Designing a minibinder against a secreted actinomycete protein

The target is a secreted protein from Actinomycetes, and the sequence used here may be just one domain of it.

Target sequence: MRKVTRLRRLGLVSAAVALGLATTPVAAYADGYDTPRSATVDGAGSTYAAGKAAAEQRARAAVLAVGHDCTPGQYDTFLTYMSPGGGTWVFRSTHQAMCVD

The binder is a helical miniprotein of 93 residues.

Starting sequence: NAAIEQLKYIARFKKENAKSEEDREFYQELIDLLEKGDPEGVVERLAEKHGEDADYEPGSEAYREVFKKVLRKELEIGDEFADILFDQLFVNQ

The site on the target centers on a strand running from T77 to M82 and the loop after it, including S83 and P84. Strand residues W89 and R92 and helical residues Y48, A49 and K52 complete the surface. The starting binder meets it with its first, fourth and fifth helices and the loop between the last two.

Every structure and binding change described here comes from a computational model, and none is an experimental observation. Each trial mutates the current lead, initially the starting design, and is compared with it.

What does F13H/F81T do? The binder's F13, in the first helix, rests against target Y48, while its F81, in the fifth, lies across target L79, T80, Y81 and M82.

Result: The pair is predicted to diminish binding and is dropped. H13 touches target Y48 and W89, but T81 makes only a hydrogen bond to the backbone of target T80, and binder Q6 loses target P84. A small polar side chain probably cannot replace the ring's broad coverage, though the histidine may share the blame.

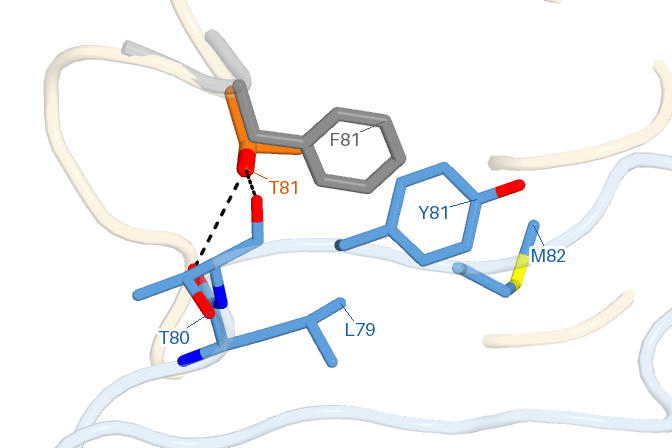
F81T beside target L79, T80, Y81 and M82, with the old side chain in gray, the new one in orange and target residues in blue. Dashes in these pictures mark polar contacts in a single prediction; the text follows the consensus of the predictions, so the two can differ.

How does Q6M fare? In the binder's first helix, Q6 hydrogen bonds to the backbone of target M82 and leans against M82 and P84.

Result: Computed binding is about the same, so Q6 stays. Methionine gives up the hydrogen bond but still touches both target residues. A flexible, nonpolar chain of similar length seems to be a fair trade.

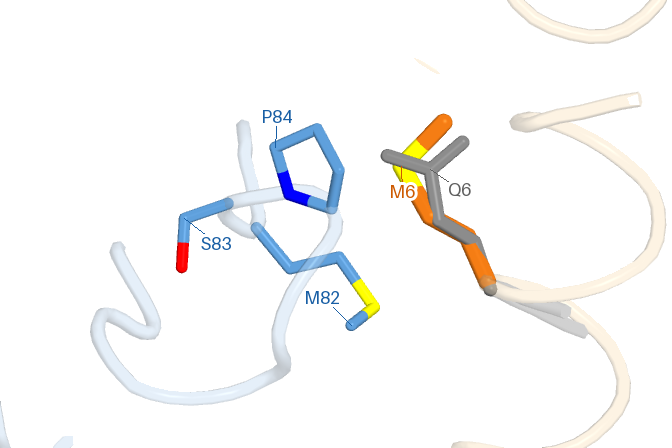
Q6M with target M82, S83 and P84.

What about K14S? The binder's K14, further along that helix, donates a hydrogen bond to target Y48.

Result: The modelled interaction is essentially unchanged, and the mutation is not kept. Serine makes no lasting contact with the target, which suggests that the lysine's bond adds little.

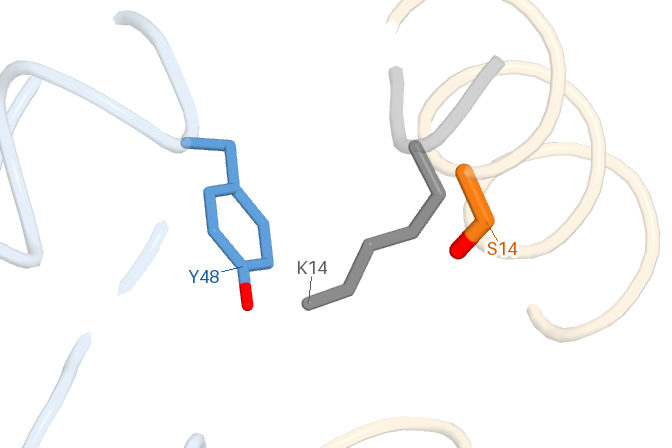
K14S with target Y48.

What happens with I10M/F81Y? Binder I10, in the first helix, sits against the hydrophobic target residues L79, M82 and W89, and F81 covers the target strand from L79 to M82.

Result: This variant underperforms in silico and is set aside. Both new side chains keep their predecessors' partners, but binder Q6 loses its hydrogen bond to the target M82 backbone. The extra reach of either one may nudge the first helix out of place.

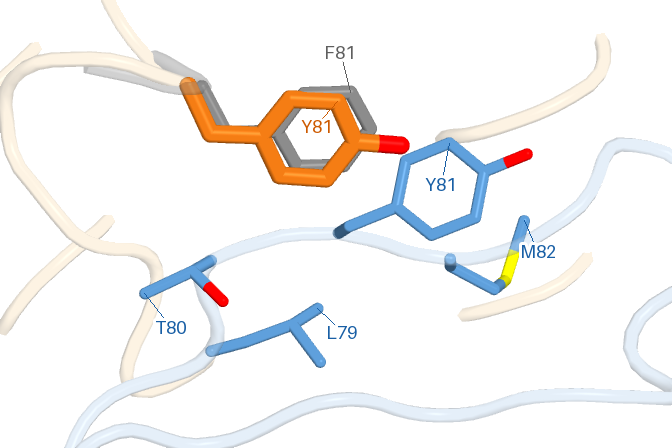
F81Y with target L79, T80, Y81 and M82, the old binder laid onto the new pose.

And Y9Q/I10V? Binder Y9 touches target M82, G85 and W89 and hydrogen bonds to the G85 backbone. Its neighbor I10 contacts target L79, M82 and W89.

Result: The modelled interaction gets stronger, and this becomes the current lead. Q9 keeps target M82 and W89 but lets go of G85, while V10 touches only W89. Since contacts are lost, they don't explain the gain. Smaller side chains may let the helix settle more comfortably, but neither mutation can be credited alone.

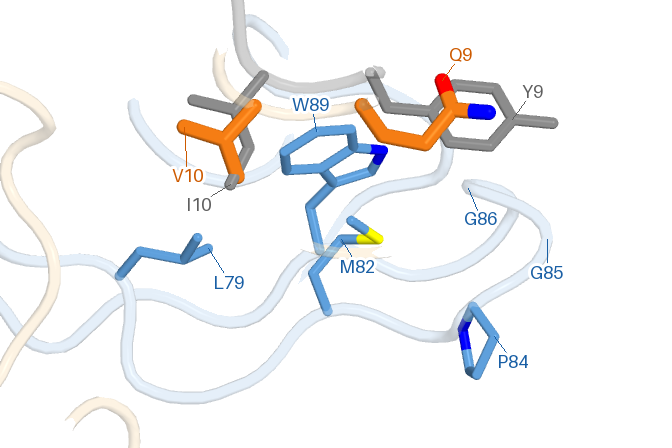
Y9Q/I10V with target L79, M82, P84, G85, G86 and W89.

How does E80L compare? The binder's E80, in the fifth helix, only grazes target R92.

Result: Computed binding goes down, so the lead keeps E80. Leucine is just as loosely in touch with target R92. The likely cost is the negative charge, which can attract an arginine even without close contact.

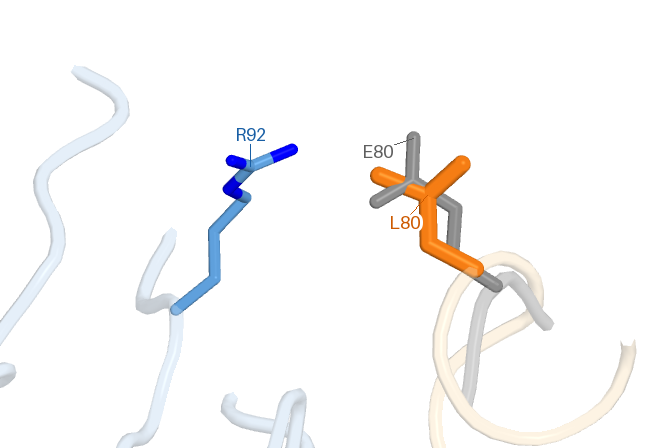
E80L with target R92.

What comes of F13L/F81Y? These mutations replace the binder ring that meets target Y48 and add a hydroxyl to the one lying over target L79 to M82.

Result: The combination is predicted to weaken binding sharply and is discarded. L13 reaches target Y48 and W89, Y81 keeps the strand contacts, and binder Q6 slips off target P84. Those shifts seem small for such a drop. Leucine may suit target Y48 less well than a flat ring does, or the new hydroxyl may be hard to accommodate.

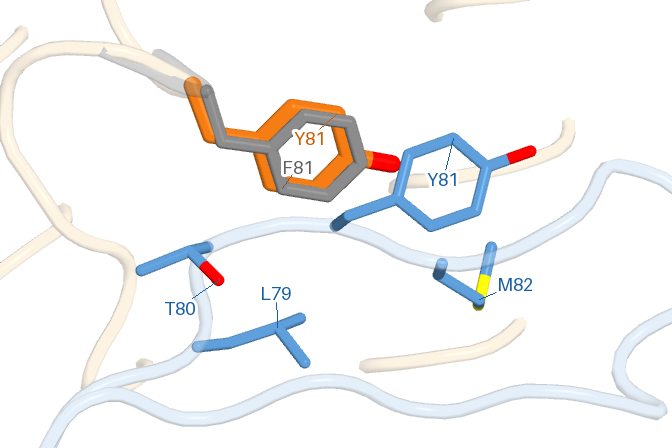
F81Y with target L79, T80, Y81 and M82.

What is the effect of Q6N/F13R? Binder Q6 bonds to the target M82 backbone and touches M82 and P84, while F13 lies against target Y48.

Result: The modelled interaction gets weaker, and the lead stands. N6 still touches target M82 but loses the hydrogen bond and P84, as might be expected of a shorter side chain. R13 contacts target Y48 and W89, and binder Q9 loses W89. Either the lost reach or a charge among aromatic rings could be responsible.

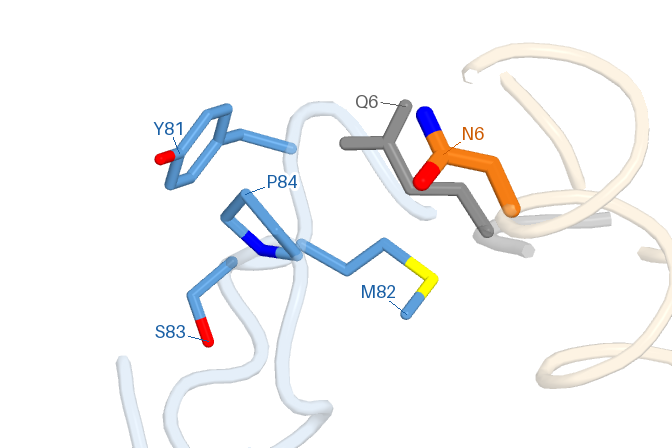
Q6N with target Y81, M82, S83 and P84.

Where does L75R/F81Y land? L75, in the binder's fourth helix, just brushes target Y48, and F81 spans target L79 to M82.

Result: It underperforms badly in silico and is not kept. The model cannot place this binder on the target with confidence, so no new contacts can be described. Arginine might disturb the binder's own helix packing, but that is a guess, and the tyrosine could also contribute.

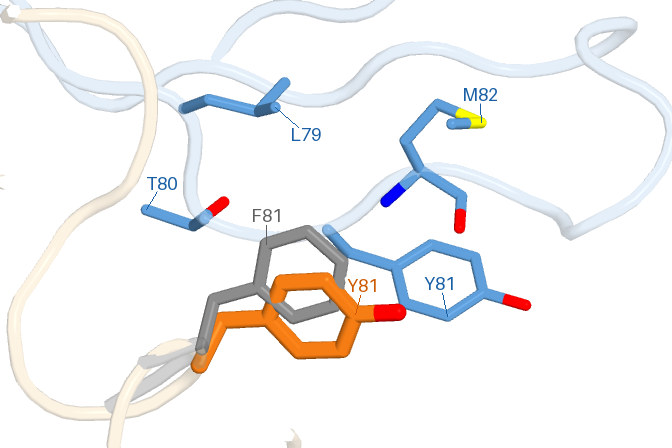
F81Y with target L79, T80, Y81 and M82, the variant laid onto the earlier design's pose.

What does E76A change? Binder E76 sits in the loop after the fourth helix. Its side chain forms a hydrogen bond with target Y48 and a salt bridge with target K52, and its backbone bonds to that of target L79.

Result: Predicted binding holds about level, and E76 remains. Alanine loses the side-chain interactions but keeps the backbone bond. The main chain appears to matter more here, perhaps because water competes for the charged groups.

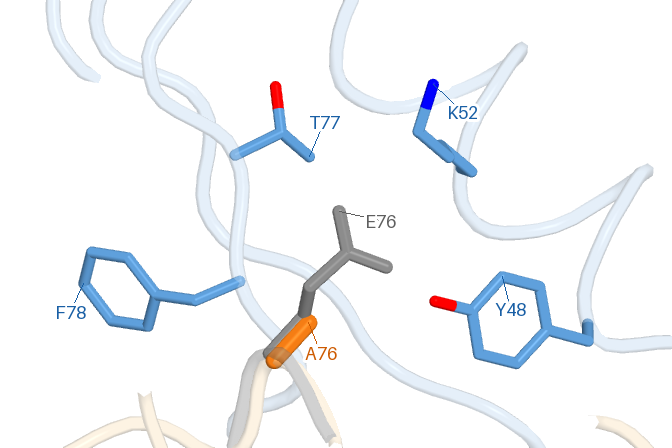
E76A with target Y48, K52, T77 and F78.

How about F13Y/H50A? Binder F13 contacts target Y48, whereas H50, in the binder's third helix, has no consistent contact with the target.

Result: The pair is predicted to boost binding and is carried forward as the current lead. Y13 stays against target Y48, A50 remains off the interface, and binder Q9 gains a hydrogen bond to the target P84 backbone. Tyrosine preserves the pairing of aromatic rings and is the more obvious candidate, but alanine could help indirectly by stabilizing its helix.

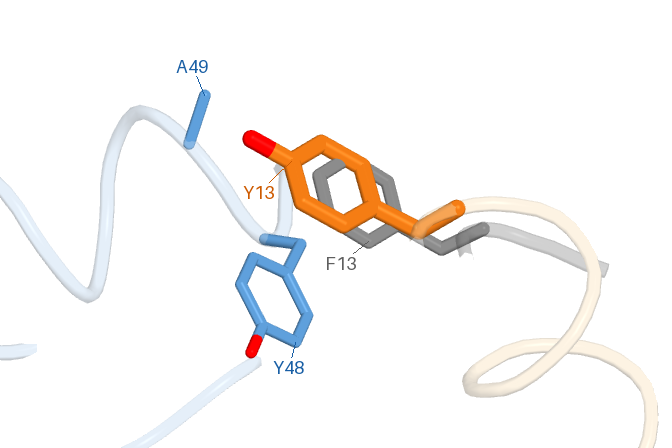
F13Y with target Y48 and A49.

What follows from E80Q/F81Y? In the current lead, binder E80 forms a salt bridge with target R92, and F81 still covers target L79 to M82.

Result: Computed binding goes down, and neither mutation is kept. Neutral Q80 loses touch with the target, Y81 no longer contacts target M82, and binder Q6 loses target P84. This fits the earlier sign that the charge at position 80 is useful, although the tyrosine prevents a clean reading.

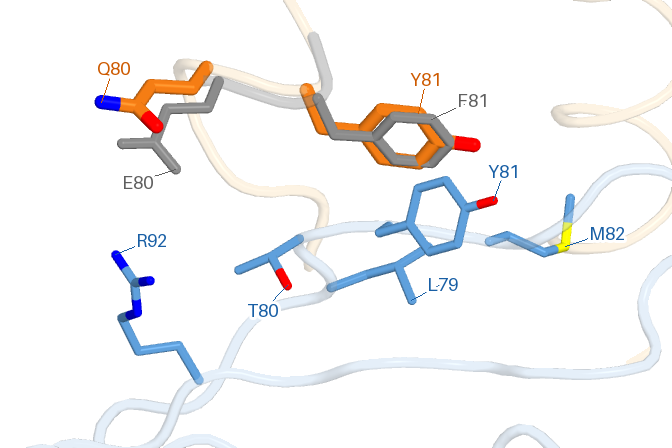
E80Q/F81Y with target L79, T80, Y81, M82 and R92.

What does R72V/L75R bring? Both positions are in the binder's fourth helix. R72 makes a salt bridge with target D76 and lies against target F78, while L75 is at the fringe of target Y48.

Result: The modelled interaction gets much weaker, so the lead is unchanged. V72 has no lasting target contact, R75 only skims target Y48, and binder Q9 loses its bond to target P84. Valine is probably too short to do the arginine's job. L75R has also appeared in another steep decline, so it is suspect too.

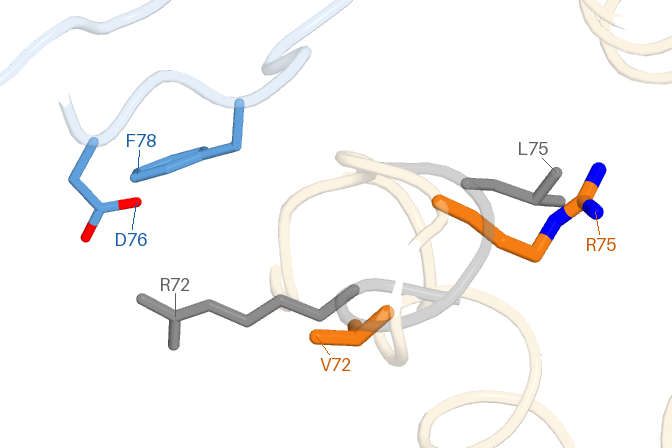
R72V/L75R with target D76 and F78.

How does I77L/E80M turn out? I77, in the binder's loop, lightly touches target F78 and L79, and E80 pairs with target R92.

Result: The variant is predicted to diminish binding greatly and is dropped. L77 settles against target L79, but M80 loses the salt bridge and finds no replacement. Losing the charge plausibly hurts again, and the differently branched leucine may also distort a loop that bonds to the target's backbone.

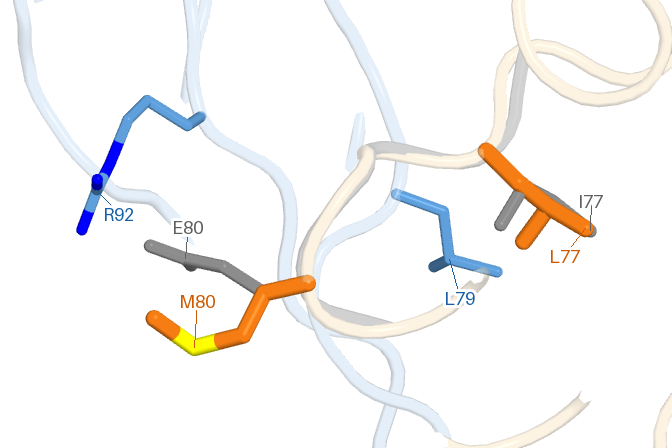
I77L/E80M with target L79 and R92.

What about G78S? G78, in the same binder loop, has no side chain and makes a backbone hydrogen bond with target L79.

Result: It outperforms the current lead in silico and takes its place. Serine keeps that bond, adds another to the target L79 backbone and nestles against target T80. A small hydroxyl-bearing side chain seems well suited to this strand edge. The gain comes even though binder Q9 loses its bond to target P84 and binder R72 its salt bridge with target D76.

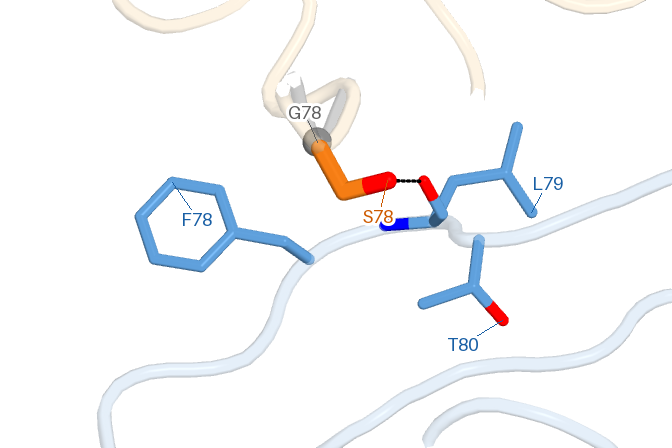
G78S with target F78, L79 and T80.

What happens with Q6Y? Binder Q6 still hydrogen bonds to the target M82 backbone and touches M82 and P84.

Result: Computed binding falls steeply, and Q6 stays. Tyrosine contacts both target residues but loses the hydrogen bond, while binder E76 regains a salt bridge with target K52. Methionine lost the same hydrogen bond at no clear cost, so the bulky, rigid ring is the likelier problem.

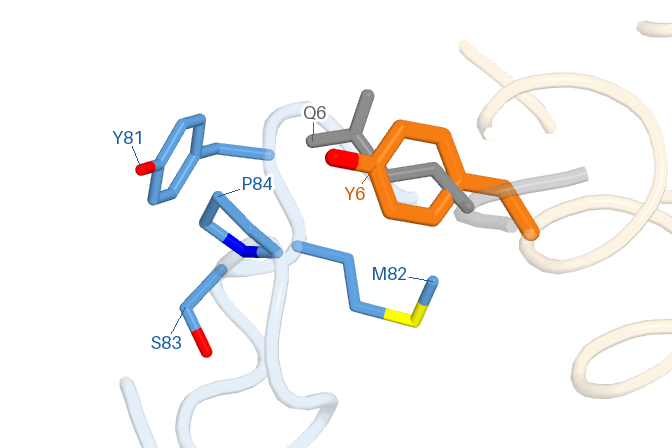
Q6Y with target Y81, M82, S83 and P84.

What does E76L/F81Y do? In the current lead, binder E76 contributes only its backbone bond to target L79, and F81 lies over target L79 to M82.

Result: The pair is predicted to weaken binding and is not adopted. L76 keeps the backbone bond and adds contact with target F78. Y81 trades its packing against target M82 for a hydrogen bond to that residue's backbone. Binder K14 regains its bond to target Y48, but Q6 loses target P84. The tyrosine may be shifting the neighboring contacts, though leucine's part cannot be separated out.

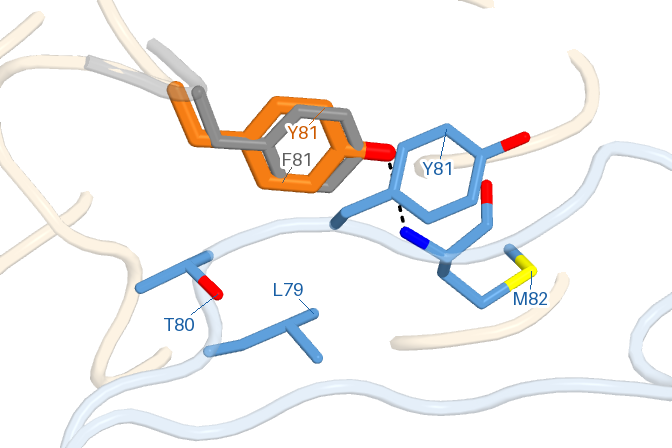
F81Y with target L79, T80, Y81 and M82.

The best design overall carries Y9Q/I10V/F13Y/H50A/G78S. It is predicted to bind far more strongly than the starting design, and its interface is modelled with confidence.

Final sequence: NAAIEQLKQVARYKKENAKSEEDREFYQELIDLLEKGDPEGVVERLAEKAGEDADYEPGSEAYREVFKKVLRKELEISDEFADILFDQLFVNQ

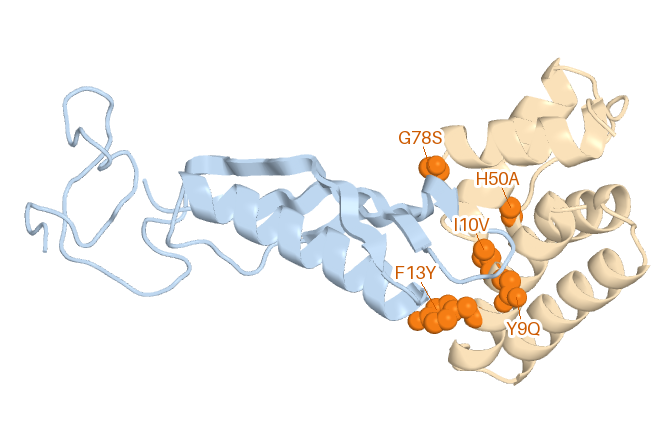
The final complex, with the target in pale blue, the binder in pale orange and side chains that differ from the start as orange spheres.

The predictions favor a binder that grips the target strand from L79 to M82. Binder positions 76 and 78 bond to the L79 backbone, with a small serine preferred over glycine at 78 and the side chain at 76 mattering less. Phenylalanine at 81 covers the strand. Every variant with tyrosine or threonine there scores lower, although each also carries another mutation.

In the binder's first helix, the predictions favor a slim, flexible glutamine or methionine at 6, against target M82 and P84, with A2 also touching P84 in the final design. They prefer the smaller pairing of Q9 and V10 near target W89, and an aromatic ring at 13 against target Y48, with tyrosine in the best design. The hydrogen bond from binder K14 looks dispensable. Toward the edges, they favor a negative charge at binder position 80 near target R92, and keeping R72 against target F78. The clearest things to avoid are a bulky ring at 6 and loss of the charge at 80. Arginine at 75 and leucine at 13 or 77 also deserve caution, though the evidence against them comes only from paired mutations.